# A nanobody against a clostridial DUF3783 protein

The target was a DUF3783 domain-containing protein from Clostridium, possibly just one domain of it. The binding site combined helical surfaces with neighbouring strands and loops.

Target sequence: MNSSKNILVYGVEPSKILFLNSFFSKNRLPSCNCIDDSMENMIMSDILKDASKNTKCSSSKQSIIIFNNLSQVEMSTAIALIKKVLKPKPIFASITPNSITWTFAQLKEELINEKKFFEGK

Starting nanobody: QVQLQESGGGLVQSGGSLRLSCAASRNDLRWSDMGWYRQAPGNQRELVASIDVLGDIEYVDSVKGRFTISRDIAENTVYLQMNSLNPEDTAVYYCKGDAFLIRGLRDYWGKGTQVTVSS

Computed backbone of the complex, before any changes:
């Protein structure tokens, strides 16, 4: 398991990443690590291994935030800050023992399908 | 499963006051954004007041100065104090919260409580 704390960000424009990083720094949270569609076939554990090296982000219809190894306090704080910057709110998730072994494509599809299911009820 | 239960609604004369309560179960309000929404017949559900994890509060303009949202962590309950009520405040009031559970953040709604303000 990767022991680093990560906030993975998908589908968020760069100007908003700058705002998020400023808020995160002031709150002792890790900086955003961008992921994009070129990484779809990568396994999440491999993405997390090299997360600090990905600095490019681009906007998408559906943004996604994935937490790795953050405490409840850290995640709750991050979520509150992100909601101030991103409208509409993104999908929020955390890495689990199951999802760490999935590709980003698999995780993304699962998260989007879950959102559709809950919103359709 | 997270459950939210509203109480405190009822019939009140114009100028009166009511206090709504929202008791939460199976989540910890310290880590939840909470809010009150209302829906009058024929209208869309609208935000009335919210309080986030950081303690930041938002009100819709029409209730500012009259309504106060607060929370009691020990009782795991969110309140909406409604003063100087007028007939346009008549609606079903819903409590909404979120919880970060197994796979992510989910929104949960209470069943609602009716507030009726007579002229």
């Amino acid at each position: 398991m990767n022991s680093s704390k990560n906030i993975l960000v998908y589908g968020v424009e760069p100007s908003k990443i700058l705002f998020l990083n400023s808020f995160f720094s002031k709150n002792r949270l890790p900086s955003c690590n961008c992921i994009d569609d070129s990484m779809e076939n990568m396994i999440m554990s491999d993405i997390l291994k090299d997360a600090s090296k990905n600095t490019k982000c681009s906007s998408s219809k559906q943004s996604i935030i994935i937490f790795n190894n953050l405490s409840q306090v850290e995640m709750s704080t991050a979520i509150a800050l992100i909601k101030k910057v991103l409208k509409p709110k993104p999908i929020f998730a955390s890495i689990t023992p199951n999802s760490i072994t999935w590709t980003f494509a698999q995780l993304k599809e699962e998260l989007i399908n879950e959102k559709k299911f809950f919103e359709g009820k | 499963q997270v459950q939210l239960q509203e109480s405190g609604g009822g019939l009140v004369q114009s100028g009166g006051s009511l206090r709504l309560s929202c008791a939460a179960s199976r989540n910890d309000l310290r880590w939840s954004d909470m809010g009150w929404y209302r829906q009058a017949p024929g209208n869309q559900r609208e935000l009335v007041a919210s309080i986030d994890v950081l303690g930041d509060i938002e009100y819709v303009d029409s209730v500012k100065g009259r309504f106060t949202i607060s929370r009691d962590i020990a009782e795991n309950t969110v309140y909406l104090q409604m003063n100087s009520l007028n007939p346009e405040d008549t609606a079903v009031y819903y409590c909404k919260g979120d919880a970060f559970l197994i796979r992510g953040l989910r929104d949960y709604w209470g069943k609602g409580t009716q507030v009726t303000v007579s002229s």

Residues are numbered sequentially along each chain, without an antibody numbering scheme. On the target, one helix presented Q72, M75, S76, I79, A80, K83 and K84; the strands contributed F67, F92, A93 and S94; and a second helical surface carried L107, E110, L111, E114 and F118.

All structures and binding outcomes here were computed, with no measured affinities behind them. A script chose the mutations, always in the nanobody, and each step was built on and compared with the best design so far.

## CDR3 and the strand surface

The first step was F100Y+I102V. The nanobody's F100 lay against the target's F67, M75, I79 and F92 to S94, while I102 made no lasting contact. Predicted binding was far weaker, and the complex could not be modelled reliably. A hydroxyl in that greasy pocket was a plausible cause, though the valine could have contributed.

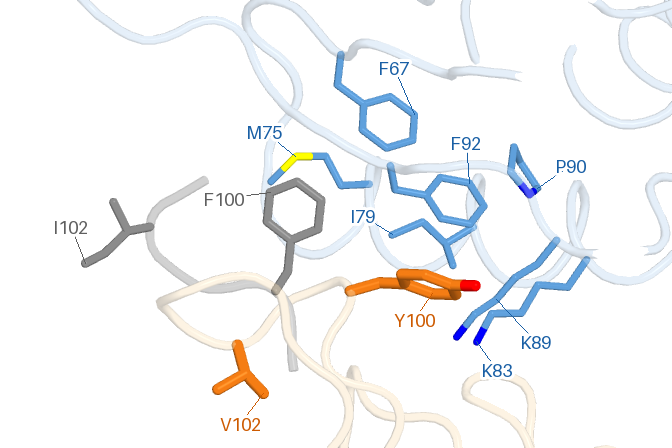
F100Y+I102V laid onto the earlier pose, with old side chains in gray, new ones in orange and target residues, including F67, M75 and I79, in blue. These views use one predicted model apiece and draw its polar contacts as dashes; a bond that most other predictions lack is treated as absent in the text.

R103Y+L105W replaced an arginine paired with the target's E110 and E114 and a leucine resting on its I79 and F92. This too gave far weaker predicted binding. With no trustworthy structure, lost charge pairs could not be distinguished from awkwardly fitting rings.

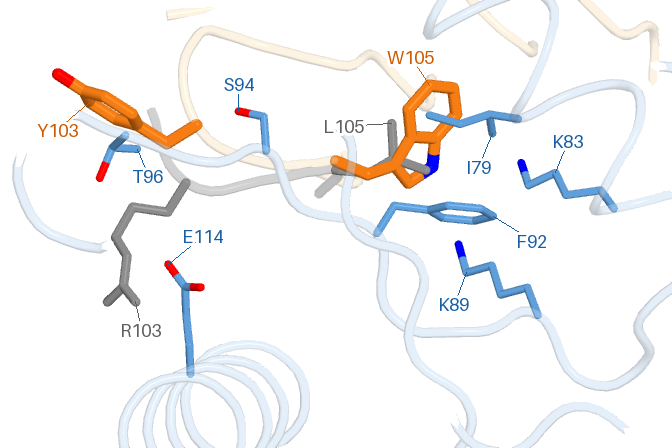
R103Y+L105W near the target's I79, F92 and E114.

V53Y+R103H changed the same arginine along with a CDR2 valine that touched the target's S76. Predicted binding fell steeply, and the nanobody's placement became uncertain, leaving either mutation potentially responsible.

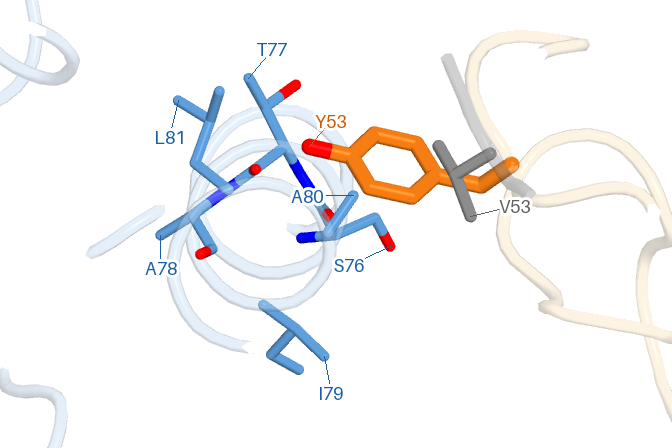
V53Y laid onto the earlier pose, beside the target's S76, T77 and A80.

Next came D33E+R103L+G104Y+L105F. D33 paired with the target's K83 and G104 only grazed its F92 and A93; R103 and L105 had their original contacts. Predicted binding was stronger, and all four mutations were carried forward.

E33 kept the salt bridge, and F105 still covered the target's I79 and F92. L103 touched T96 and formed a backbone hydrogen bond with S94, while Y104 lay across E110, L111 and E114, hydrogen-bonding to E110. In CDR1, R30 took over the target's Q72 and V73 from W31. The added packing probably outweighed the lost arginine salt bridges, although no mutation was isolated.

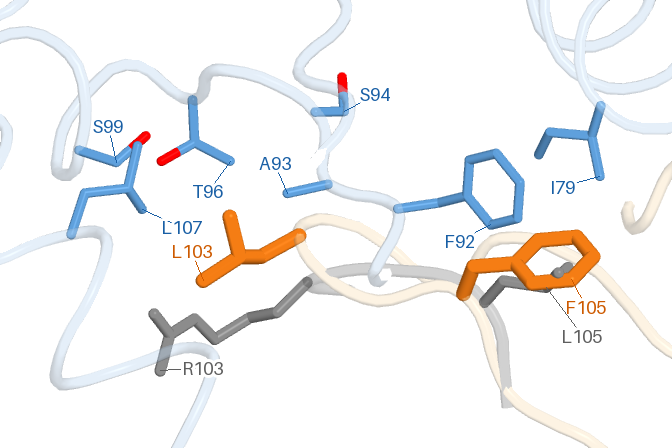
R103L and L105F among the target's I79, F92, S94 and T96.

## The lysines and the second helical surface

D98E lengthened a CDR3 acid that paired with the target's K83. Predicted binding was essentially unchanged, so aspartate stayed. The glutamate reached K89 as well, but the nanobody's S32 lost a hydrogen bond to the target's A80. An extra exposed salt bridge may have been worth little in competition with water.

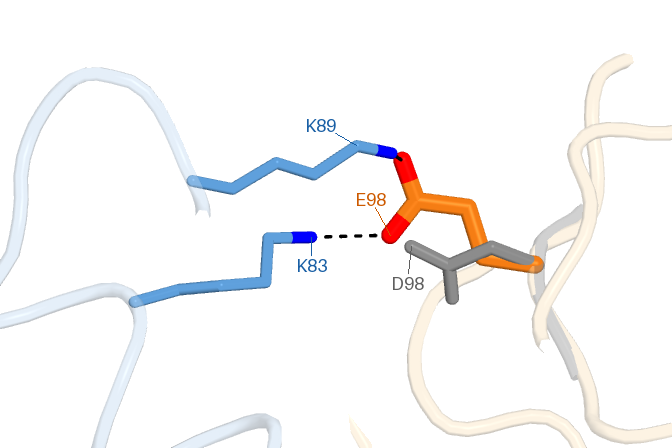
D98E beside the target's K83 and K89.

D56S+I102V+F105Y+R106P altered an acid paired with the target's K84, an isoleucine skimming S94 and T96, the ring on I79 and F92, and an arginine engaging E114 and F118. The prediction was for much weaker binding, without a dependable pose. The mutations removed two charged partners and introduced a backbone-constraining proline, so several explanations were possible.

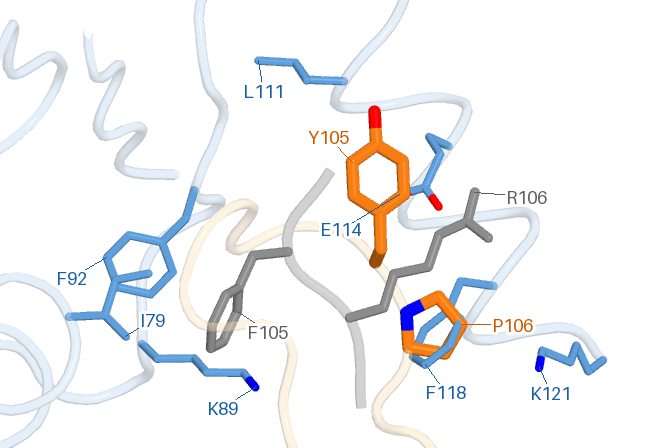
F105Y and R106P laid onto the earlier pose, near the target's I79, F92, E114 and F118.

Y104N alone replaced the tyrosine spanning the target's E110, L111 and E114. Predicted binding weakened. Asparagine hardly reached E114, and the nanobody's L103 lost its backbone bond to the target's S94. The tyrosine therefore seemed both to cover the helix and to help position the loop.

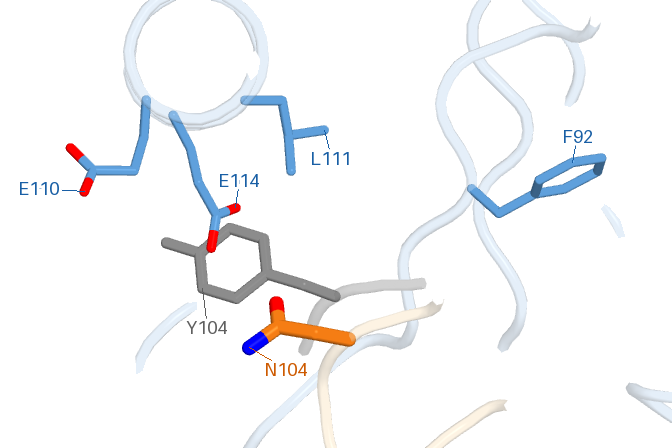
Y104N facing the target's E110, L111 and E114.

In D52T+L54N+L103I, the original D52 paired with the target's K84 and touched A80, L54 covered A80, L81 and K84, and L103 was bonded through its backbone to S94. Binding was predicted to be far weaker, and no convincing complex emerged. Losing both charge and nonpolar surface from CDR2 could explain this, as could branching next to the backbone at 103.

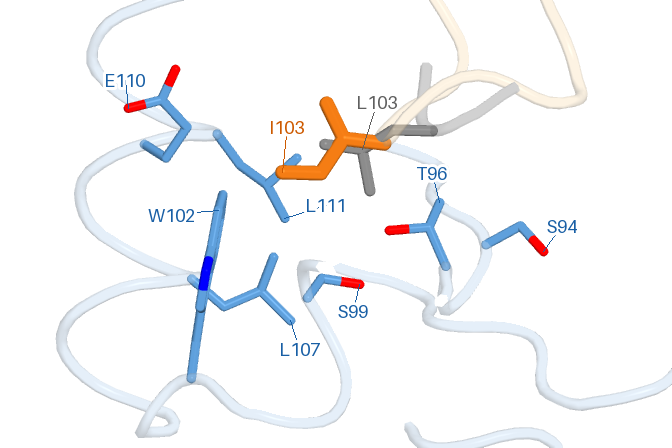
L103I near the target's S94, T96 and L107.

## The nonpolar surfaces around target I79 and A80

V53S+F100W+F105A changed a valine at the fringe of the target's S76, T77 and A80, plus both phenylalanines contacting its I79 and F92. Predicted binding dropped sharply, with no reliable arrangement to inspect. Tryptophan may have overfilled the pocket while alanine left the adjacent surface bare.

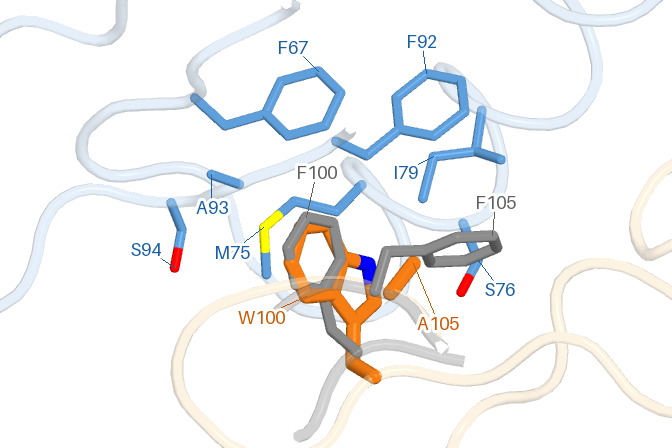
F100W and F105A against the target's F67, M75, I79 and F92.

E33D+F100L+F105L shortened the acid paired with the target's K83 and turned the same two rings into leucines. Again predicted binding was much weaker and the pose unresolved. Both D33 and L105 had been accommodated in the starting design, which cast suspicion on L100 or the combination. Nonpolar character alone was apparently insufficient.

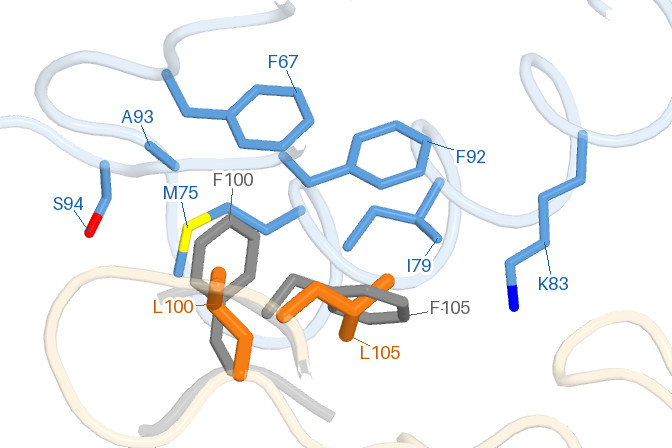
F100L and F105L with the target's F67, I79 and F92.

L54F+D98E+F105W enlarged the leucine on the target's A80, L81 and K84, the acid on K83, and the ring on I79 and F92. The result was weaker predicted binding. F54 additionally reached the target's T77, W105 gained a backbone bond with F92, and CDR1 contacts shifted from R30 to W31. These contacts did not explain the loss, but since D98E alone had been neutral, the larger rings were the likelier cause.

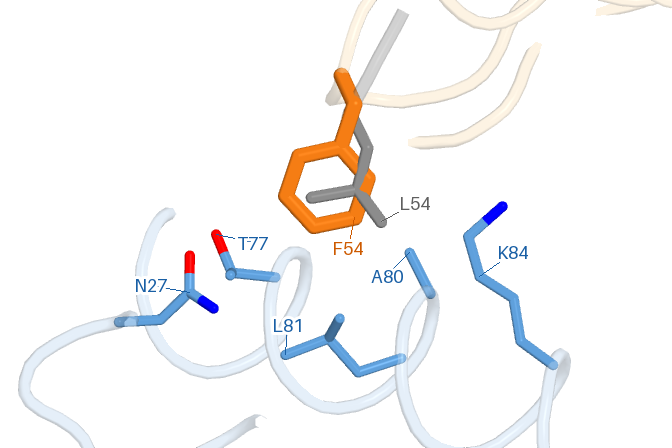
L54F beside the target's T77, A80, L81 and K84.

## The CDR3 turn and the CDR1 edge

I102G removed a side chain that only brushed the target's S94 and T96. Predicted binding strengthened, and the glycine was kept. It made little contact itself, but its neighbour L103 moved from the target's T96 onto L107 and L111. Glycine's backbone freedom probably let the loop settle into that nonpolar patch, something the earlier valine would not have offered.

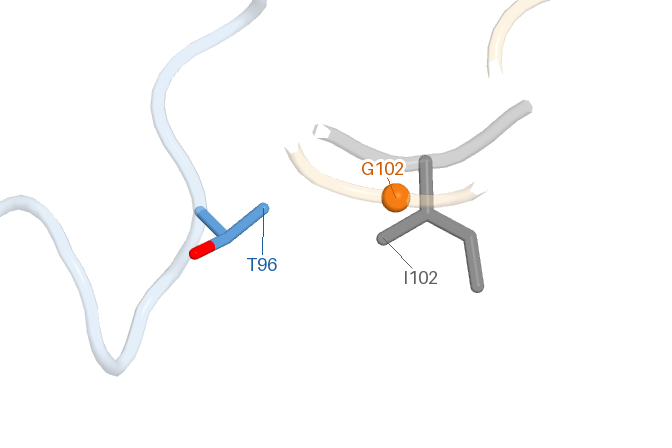
I102G next to the target's T96.

R30T+W31F followed. By then the nanobody's R30 had no persistent contact, and W31 lay on the target's Q72 and V73 with a backbone hydrogen bond to S76. The pair gave stronger predicted binding and joined the best design so far. T30 nestled against all three target residues, with backbone hydrogen bonds to Q72 and S76, while F31 scarcely touched S76. Smaller side chains may have let CDR1 sit closer, though their contributions were not separated.

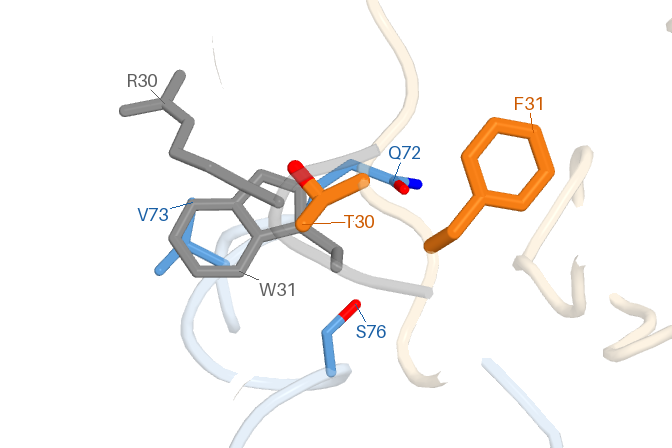
R30T+W31F at the target's Q72, V73 and S76, with the old binder laid onto the new pose.

L29H+S32G+R106L+D107P spanned two loops. L29 and D107 made only glancing contact with the target's Q72 and K89, respectively; S32 touched I79 and hydrogen-bonded to the S76 backbone; R106 engaged E114 and F118. Predicted binding declined. H29 remained peripheral, P107 lost touch, and G32 gave up the serine's grip. L106 kept F118 but could not pair with E114, and the nanobody's D98 lost its bridge to the target's K83. Those missing polar links probably accounted for the decline.

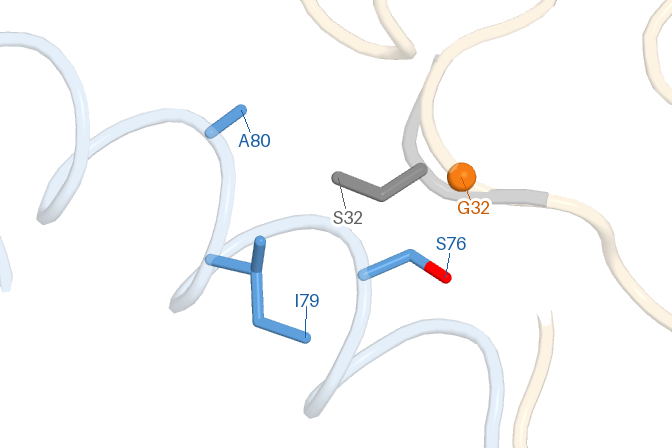
S32G beside the target's S76, I79 and A80.

## The CDR3 pockets and their surroundings

L29M+F100Y combined a change at the margin of the target's Q72 with another in the pocket lined by F67, M75, I79 and F92. Predicted binding was far weaker. M29 stayed marginal, while Y100 remained in the pocket but lost F92, and new polar contacts elsewhere in CDR3 did not compensate. Together with the first step, this suggested that the pocket disfavored a hydroxyl.

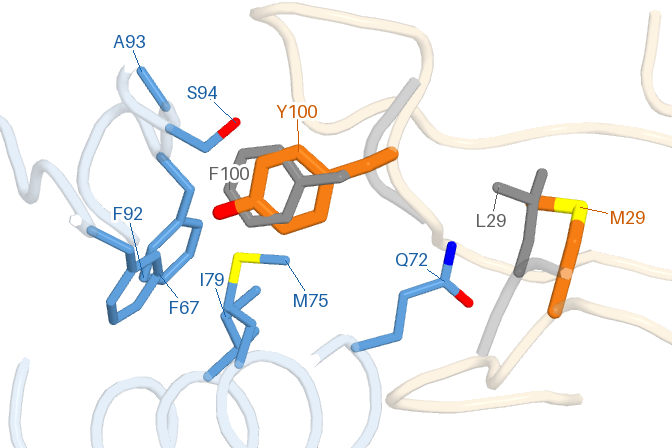
F100Y+L29M with the target's F67, Q72, M75, I79 and F92.

L29Y+Y104S changed that same peripheral leucine and the tyrosine covering the target's E110, L111 and E114. A large loss of predicted binding followed. Y29 rested on the target's Q72 and S104 hydrogen-bonded to E114, but the ring's packing was gone, and the nanobody's L103 slipped off the target's L107. As with Y104N, a small polar residue seemed a poor substitute.

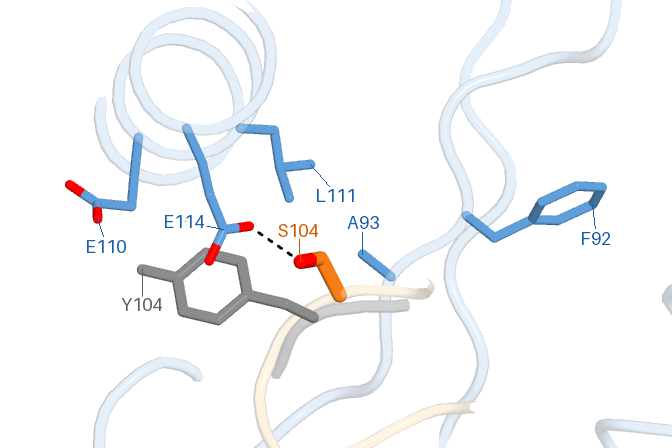
Y104S facing the target's E110, L111 and E114.

A99V+F100I+L103F changed three CDR3 residues. A99 had no regular contact, F100 filled the pocket at the target's F67, and L103 touched the target's W102, L107 and L111 while bonding to S94. Predicted binding became stronger, and all three were retained.

F103 preserved those contacts and extended to the target's A93, S99 and E110. I100 lost F92 but kept the rest of the pocket and added a backbone bond to Q72; V99 made only light contact. Fuller packing at 103 was a plausible reason, though not an isolated one. The pocket at 100 evidently did not require an aromatic ring.

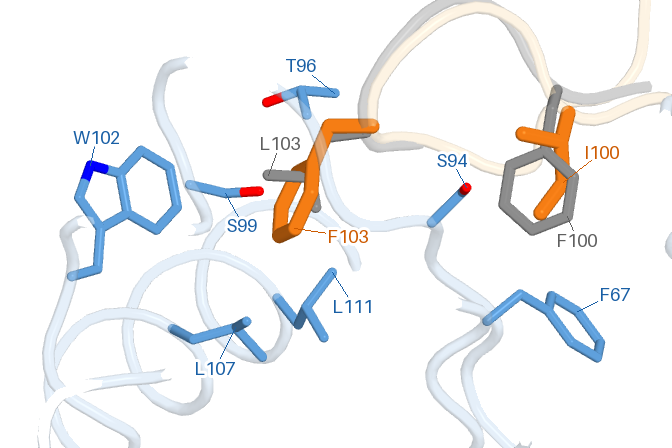
L103F and F100I among the target's F67, S94, W102, L107 and L111.

## CDR2 beside target K84

D28N+L54Y+D56E altered an aspartate just within reach of the target's Q72, the leucine on A80 and L81, and an acid paired with K84. Predicted binding was far weaker, and the model offered no credible placement. As with L54F, a ring may have suited this surface poorly, but the other mutations could also have mattered.

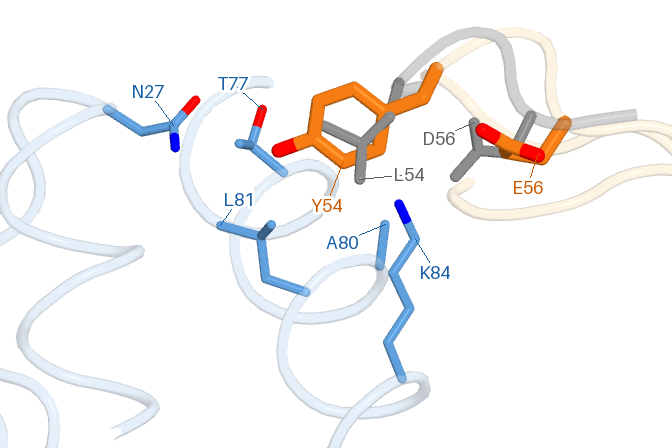
L54Y and D56E near the target's A80, L81 and K84.

## What the target wants from a binder

The best design overall carried D33E+G104Y+L105F, I102G, R30T+W31F and A99V+F100I+L103F. Its predicted binding was far stronger than the starting nanobody's, with a confidently modelled interface.

Final nanobody: QVQLQESGGGLVQSGGSLRLSCAASRNDLTFSEMGWYRQAPGNQRELVASIDVLGDIEYVDSVKGRFTISRDIAENTVYLQMNSLNPEDTAVYYCKGDVILGFYFRDYWGKGTQVTVSS

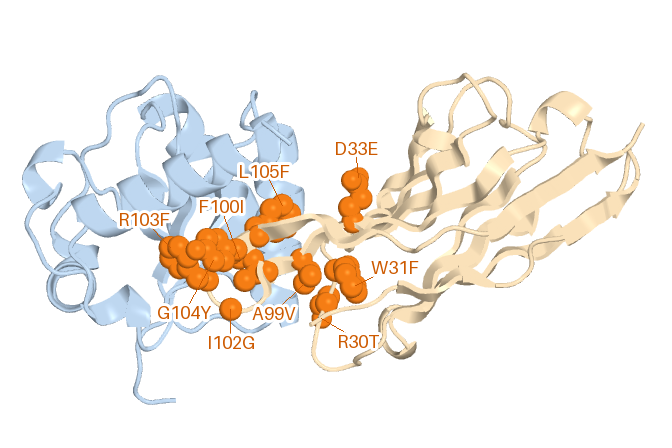
The final complex, with the target in pale blue, the nanobody in pale orange and side chains differing from the start as orange spheres.

The predictions favored a closely fitted, nonpolar CDR3: isoleucine or phenylalanine at 100 against the target's F67, M75 and I79; phenylalanine at 103 against its W102, L107 and L111; and phenylalanine at 105 over its I79 and F92. The clearest single-mutation evidence supported glycine at 102 for the turn and tyrosine at 104 across the target's E110 and E114.

Around that core, the preferred design placed small polar T30 and S32 along the target's first helical surface, and L54 on its A80 and L81. Nanobody acids at 33 and 98 met the target's K83, those at 52 and 56 met K84, and R106 paired with E114.

The predictions argued against tyrosine at 100 and small polar residues at 104. More tentatively, because the mutations came in groups, they disfavored rings at 54, tryptophan at 100 or 105, and removing the salt bridges of the nanobody's D52, D56 and R106.